# Tuning a minibinder against an AraC-type domain

The target is an AraC-type arabinose-binding/dimerisation domain-containing protein from Chaetothyriales. The site spans largely hydrophobic strands, a helical segment and nearby loops, with charged residues alongside.

Target sequence: MPVETKTRDTGEKPPTSAFVTNGRAGVDSINGTKQMGVFAGGQVYLDPILMRKDITIVHVNFEPCARTHWHKHEGGQLLKVTAGSGWVCDQGEKPRRISVGDIIWCPPDGIHWHGADDGTFMSHEAISFGRLDWYDPVTDEVYAAKT

Starting 76-residue minibinder: MHVQDFILDVMEGLSRKNKRALKKLYKAGKKDDVIDLILEIAAEMDKEFVEKHYDEIVDVLKKQVDMMVYVFVILD

Structure prediction before any mutation:
């Protein structure tokens, strides 16, 4: 059954697309652990791609054992694992292993952490919606509960 | 209007001259001067909002200026 359509409004010109590029050539990553203080267990490197009012896109690289603090996104966060393996954990739940190719939807206002496994690095894209609130660090004791 | 949305408007509206000045300060490691220049530019955009929300704007900038300069100044 075909999708229902309607005729475009020919009034005011709508906004147009912008090309967003990741200009990593000649540009160093941000060391999020040292510069932002919201990561634990090791170094986390950030390559921000886009920051607009309701959306942020960042490529994130976690050294082994490195992870975020507990945090939430008002509109949710999508994680796409691009390399390695790691963990995601919702408050009150057991940690869940994630690996390359996985897509994880962290729902609006869900409090969670994510990071690399202790035996490998992990990289993911993060597409985050709305306001970000950071909380306390994920201690080694909390992190150890993954296994 | 949330303070972060206002700061994003400031960053999206940066002139080429202001981008060059911010880039120079940031690469020199002068992060406090980067924040001060952004505050000056923000006050030119909306002095009353900056005065009303000054402490919150400074707090957001201290936490996010690295990412904001990266996206709006270095990558642009």
């Amino acid at each position: 059954m075909p999708v229902e359509t309607k005729t475009r409004d020919t009034g005011e010109k709508p906004p147009t697309s912008a090309f967003v590029t990741n200009g990593r050539a000649g540009v160093d990553s941000i060391n999020g652990t040292k510069q932002m203080g919201v990561f634990a267990g090791g170094q986390v490197y950030l390559d921000p791609i886009l920051m607009r009012k309701d959306i942020t896109i960042v490529h994130v690289n976690f050294e082994p054992c490195a992870r975020t603090h507990w945090h939430k996104h008002e509109g949710g966060q999508l994680l796409k694992v691009t390399a390695g393996s790691g963990w995601v954990c919702d408050q009150g739940e057991k940690p869940r292993r994630i690996s390359v190719g996985d897509i994880i939807w962290c729902p609006p206002d869900g409090i969670h952490w994510h990071g690399a496994d202790d035996g490998t690095f992990m990289s993911h894209e993060a597409i985050s919606f709305g306001r970000l609130d950071w909380y306390d660090p994920v201690t080694d004791e909390v992190y150890a509960a993954k296994t | 209007m949330h303070v972060q949305d206002f700061i994003l408007d400031v960053m999206e509206g940066l002139s080429r001259k202001n981008k060059r000045a911010l880039k120079k300060l940031y690469k020199a490691g002068k992060k406090d001067d980067v924040i001060d220049l952004i505050l000056e530019i923000a006050a030119e955009m909306d002095k009353e909002f900056v005065e009303k929300h000054y402490d919150e704007i400074v707090d957001v900038l201290k936490k996010q200026v690295d990412m904001m300069v990266y996206v709006f100044v270095i990558l642009d």

The binder's helix 4 lies against target Ile30, Pro48 and Met51, while Asp9 in its helix 1 forms a salt bridge with target Lys53. All structures and binding effects here are computed, not measured. Each variant modifies the best design so far, and residues belong to the binder unless marked as the target's.

## Variant 1

Problem: How does predicted binding shift, if at all, with p.Tyr70Ile?

Solution: It shifts upward, making this the best design so far. On helix 4, isoleucine keeps tyrosine's contacts with target Val27, Ile30 and Pro48 but leaves target Asp47. Neighbouring Val71 now reaches target Ile49, so a smaller side chain may let the helix settle better.

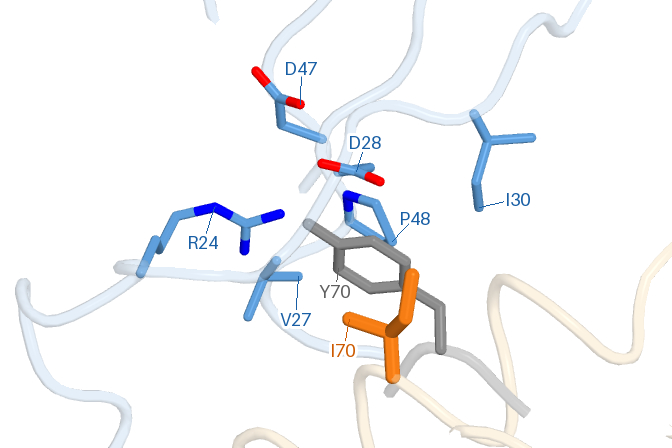
p.Tyr70Ile, with the old side chain gray, the new one orange and target residues, including Ile30 and Pro48, blue. Here and below, any dashes link polar atoms that lie close in one sampled model; the text counts only contacts that most of the models share.

## Variant 2

Problem: Are p.Glu12His and p.Val71Thr likely to reinforce the interaction?

Solution: No, they are predicted to undermine it. Helix 1's His12 only grazes target Arg52, which glutamate rested against, and Thr71 loses target Ile49. Removing a complementary charge or putting a hydroxyl on a hydrophobic strand could each hurt.

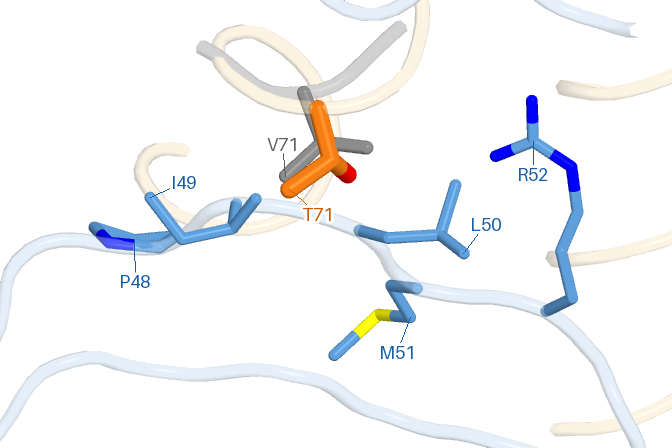
p.Val71Thr beside target residues Pro48 to Arg52.

## Variant 3

Problem: In the model, do p.His2Asp and p.Lys63His tighten or loosen the complex?

Solution: They loosen the modelled complex. Position 2, in the opening loop, loses its hydrogen bond to target Arg131, and position 63, on helix 4, loses one to target Gln35's backbone. Either loss may matter.

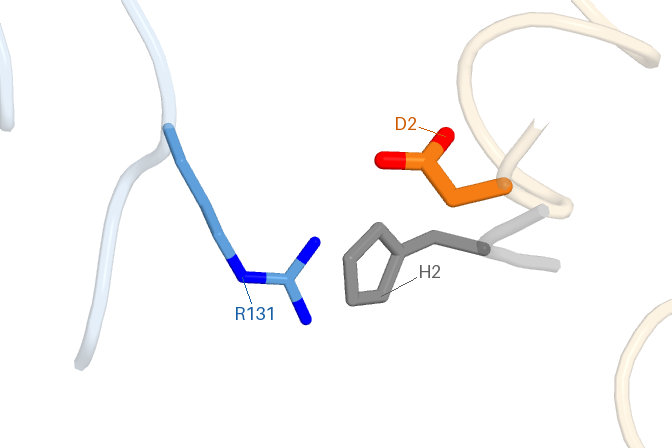
p.His2Asp with target Arg131.

## Variant 4

Problem: Does p.Met67Val with p.Val71Trp improve predicted binding?

Solution: No, it is a regression. Helix 4's Val67 keeps methionine's partners and adds target Met36. Trp71 trades target Pro48 for target Val20 and hydrogen-bonds to target Met51's backbone. New contacts apparently need not mean a better fit.

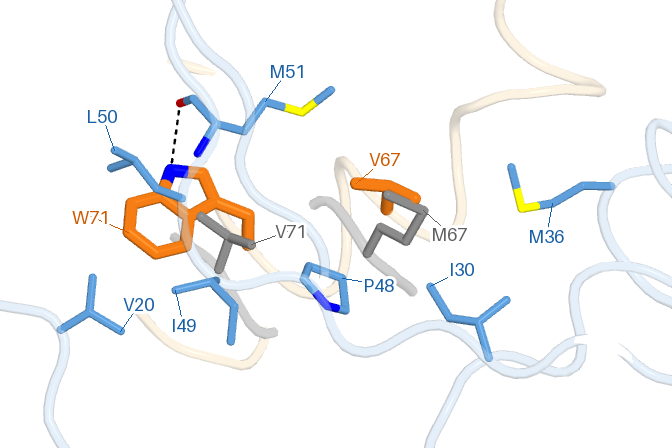
p.Met67Val and p.Val71Trp with target Val20, Met36, Pro48 and Met51.

## Variant 5

Problem: Which way, if any, does predicted binding move with p.Met68Tyr and p.Val71Tyr?

Solution: Sharply upward, and both substitutions carry forward. These helix 4 tyrosines keep their predecessors' partners: target Met51 for position 68, and target Pro48 through Met51 for position 71. The rings may cover this strand more fully, though their contributions are not separated. Elsewhere, Gln4 and Lys31 gain hydrogen bonds to the backbones of target Leu132 and Gln35, respectively.

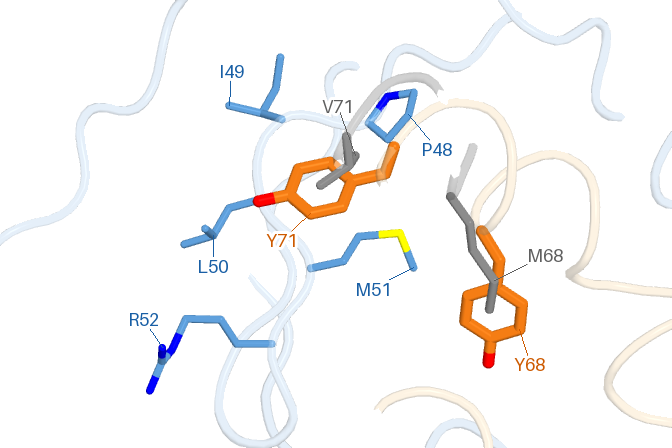
p.Met68Tyr and p.Val71Tyr beside target residues Pro48 to Arg52.

## Variant 6

Problem: Should we expect p.His2Asp, p.Leu8Tyr, p.Tyr71Val and p.Leu75Asn to reinforce the interaction?

Solution: No, the prediction is much weaker binding. Asp2 disengages, Val71 loses target Ile49, and Asn75, in the closing loop, gives up leucine's packing against target Arg24 and Val27. Helix 1's Tyr8 adds target Met51 and Arg52, apparently without compensating.

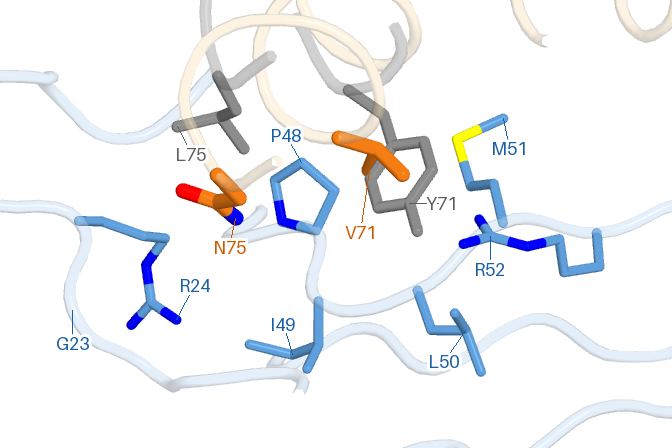
p.Tyr71Val and p.Leu75Asn with target Arg24, Ile49 and Met51.

## Variant 7

Problem: Do p.Gln64Val and p.Ile70Phe tighten or loosen the modelled complex?

Solution: They loosen it greatly. On helix 4, Val64 cannot make glutamine's hydrogen bond to target Trp134. Phe70 adds target Val27, but Asp66 and Met67 both lose target Ile30, suggesting that the ring displaces its neighbours.

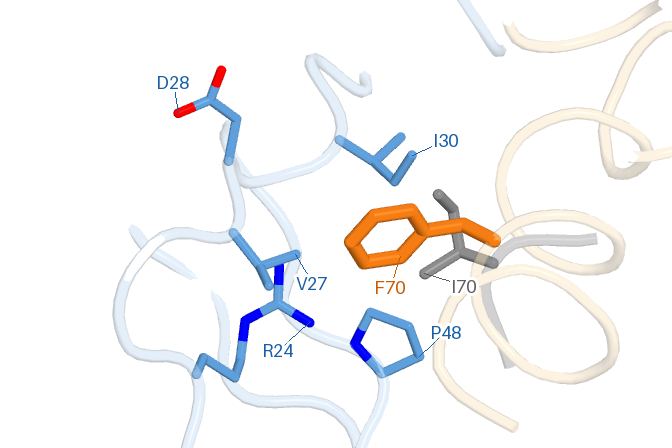
p.Ile70Phe with target Val27, Ile30 and Pro48.

## Variant 8

Problem: Is p.Tyr71Arg with p.Leu75Val a predicted improvement?

Solution: No, a large regression. Arg71 hydrogen-bonds to target Ile49's backbone but loses target Leu50, while Val75 keeps leucine's partners and adds target Gly23. A flexible, charged chain probably suits the hydrophobic strand less than a ring does.

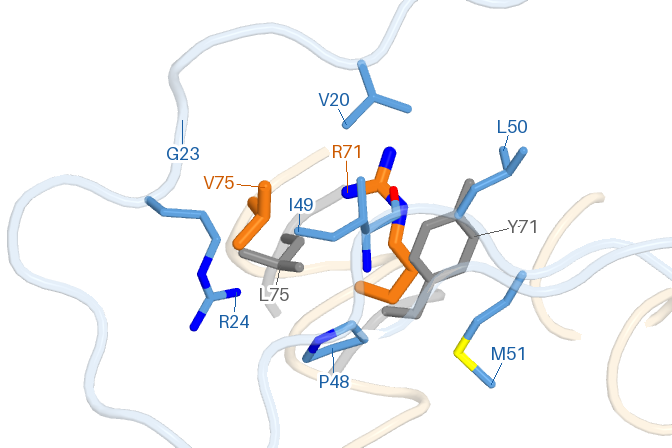
p.Tyr71Arg and p.Leu75Val with target Gly23, Ile49 and Leu50.

## Variant 9

Problem: How does computed binding respond to p.Leu8Tyr, p.Asp66Tyr, p.Met67Leu and p.Tyr71Asp?

Solution: It shifts downward. Asp71 forms a salt bridge with target Arg52 but abandons target Pro48 and Ile49. Tyr66 drops a hydrogen bond to target Gln35, and Leu67 loses target Val58. These losses seem to outweigh the bridge and Tyr8's wider reach.

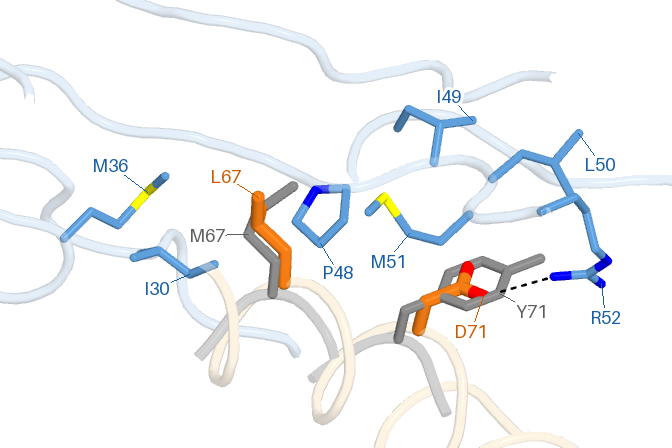
p.Met67Leu and p.Tyr71Asp with target Pro48, Met51 and Arg52.

## Variant 10

Problem: Is the interaction likely to be reinforced by p.Met67Leu and p.Tyr71Asn?

Solution: No, it is predicted to be severely undermined. Leu67 misses target Leu46 and Val58. Asn71 hydrogen-bonds to the backbones of target Leu50 and Met51 but retains packing only against the latter. Polar bonds seem a poor exchange for hydrophobic coverage here.

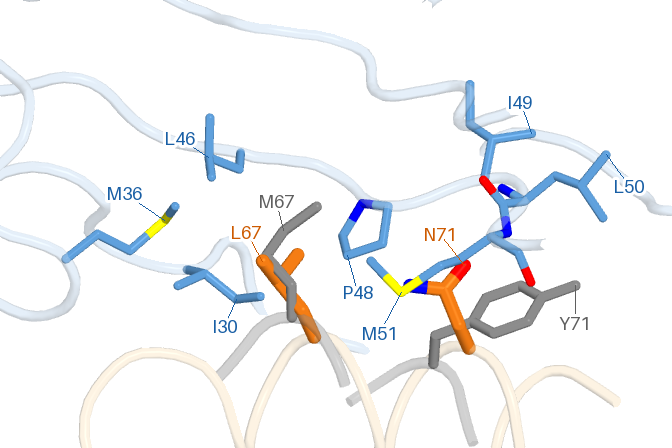
p.Met67Leu and p.Tyr71Asn with target Leu46, Leu50 and Met51.

## Variant 11

Problem: Is the modelled complex tighter or looser with p.Leu8Phe, p.Lys63Tyr, p.Met67Val and p.Tyr68Met?

Solution: Looser. Phe8 gains target Met51 and Arg52, but Tyr63 loses target Val38, Val67 falls short of target Leu46 and Val58, and Met68 merely brushes target Met51. Keeping Tyr71 is evidently not enough.

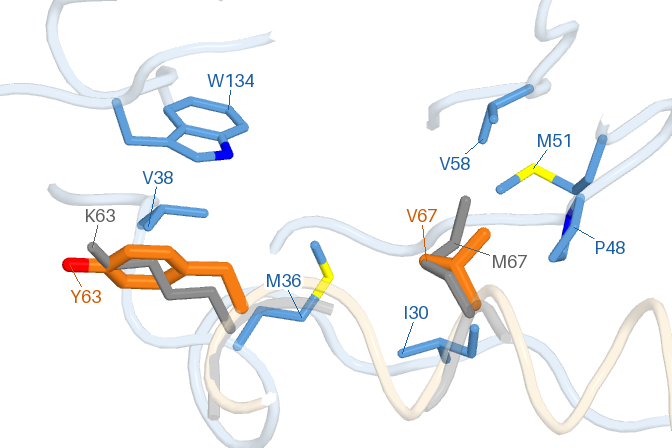
p.Lys63Tyr and p.Met67Val with target Val38, Val58 and Trp134.

## Variant 12

Problem: Do p.Met67Leu and p.Tyr71Val improve predicted binding?

Solution: No, they set it back. Leu67 loses target Met36 and Val58. Val71 touches the same residues as tyrosine, presumably over less area, and the hydrogen bonds from Gln4 and Lys31 disappear.

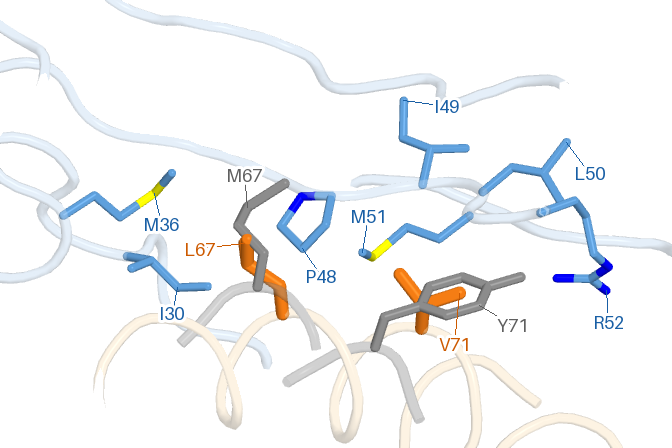
p.Met67Leu and p.Tyr71Val with target Met36, Pro48 and Met51.

## Variant 13

Problem: Does predicted binding shift with p.Gln4Met and p.Tyr71Val?

Solution: Yes, steeply downward. Helix 1's Met4 gives up the hydrogen bond to target Leu132, and Val71 loses target Ile49. Lys31 and Gln64 also lose their hydrogen bonds, suggesting a disturbance across the interface.

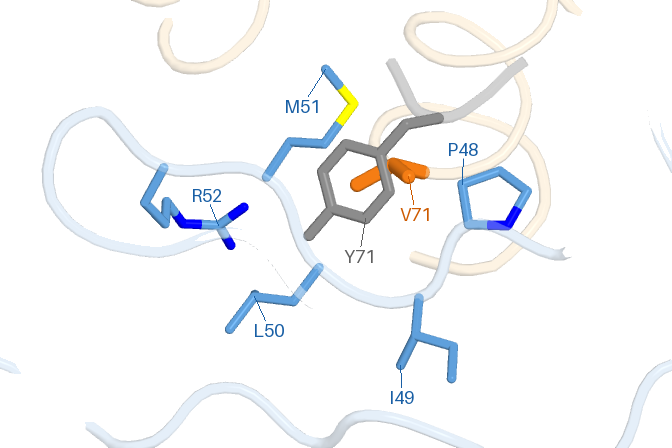
p.Tyr71Val beside target residues Pro48 to Arg52.

## Variant 14

Problem: Is p.Ile70Lys likely to reinforce the interaction?

Solution: No, predicted binding is about the same, so Ile70 stays. Lysine still rests against target Ile30 and Pro48, probably through its hydrocarbon stem, and adds a hydrogen bond to target Asp28's backbone. Ile74 loses target Val27, perhaps offsetting that gain.

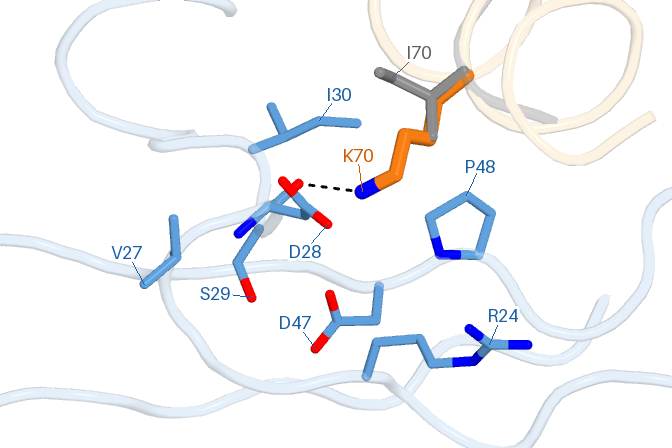
p.Ile70Lys with target Asp28, Ile30 and Pro48.

## Variant 15

Problem: Do p.Gln4Asp, p.Gln64Tyr, p.Tyr68Arg and p.Ile70Leu tighten or loosen the computed complex?

Solution: They loosen it substantially. Tyr64 preserves the hydrogen bond to target Trp134, and Leu70 keeps isoleucine's partners. The likelier costs are Asp4 losing the bond to target Leu132 and Arg68 scarcely reaching target Met51.

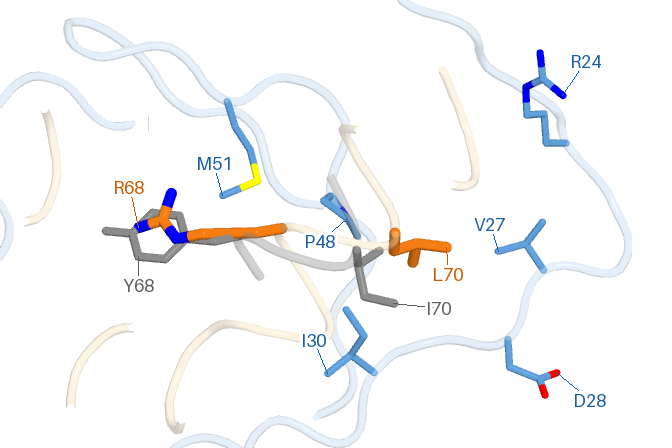
p.Tyr68Arg and p.Ile70Leu with target Ile30, Pro48 and Met51.

## Variant 16

Problem: Do p.Val34Met, p.Leu39Ile, p.Asp66Tyr and p.Ile70Lys improve predicted binding?

Solution: Yes, and all four are kept. Positions 34 and 39, on helix 3, make no lasting target contact before or after. Tyr66 stays against target Ile30 and Gln35 without aspartate's hydrogen bond, while Lys70 again bonds to target Asp28's backbone. Lys70 alone was neutral, and the contacts do not clearly explain the gain.

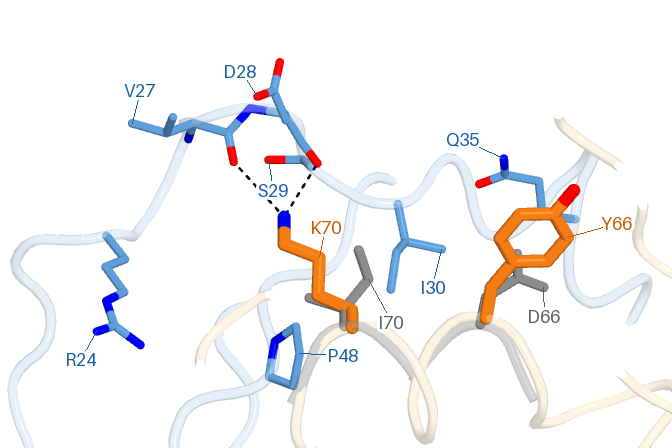
p.Asp66Tyr and p.Ile70Lys with target Asp28, Ile30 and Gln35.

## What this target wants

The best design overall is variant 16, which builds on variants 1 and 5 and is predicted to bind far better than the start.

Final sequence: MHVQDFILDVMEGLSRKNKRALKKLYKAGKKDDMIDLIIEIAAEMDKEFVEKHYDEIVDVLKKQVYMYVKYFVILD

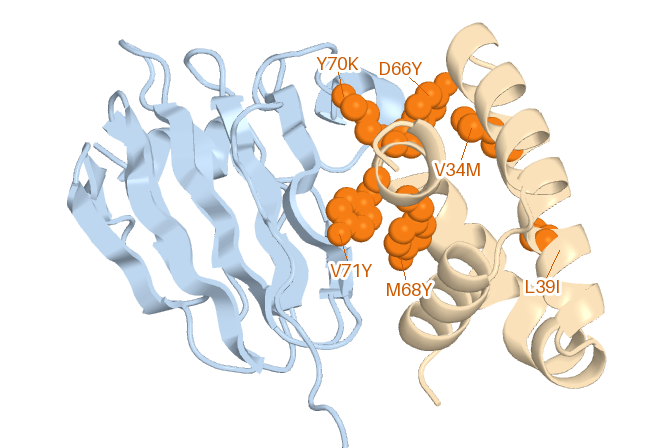
The final complex, with the target pale blue, the binder pale orange and side chains that differ from the start as orange spheres.

The predictions favor an interface carried by helix 4: tyrosines at 68 and 71 over the target's Pro48 to Met51 strand, and a long, flexible methionine at 67 reaching target Leu46 and Val58. Every variant replacing one of these fared worse, though always with more than one substitution. At position 70, isoleucine beats tyrosine and lysine does about as well as isoleucine, while position 66 accommodates tyrosine.

Around that core, the favored design pairs Asp9 with target Lys53, rests His2 against target Arg131, and hydrogen-bonds Gln4 and Lys31 to the target's backbone. The predictions argue against removing these polar contacts, shortening Met67, or trading Tyr71's ring for a small or charged side chain, even one that gains a hydrogen bond or salt bridge.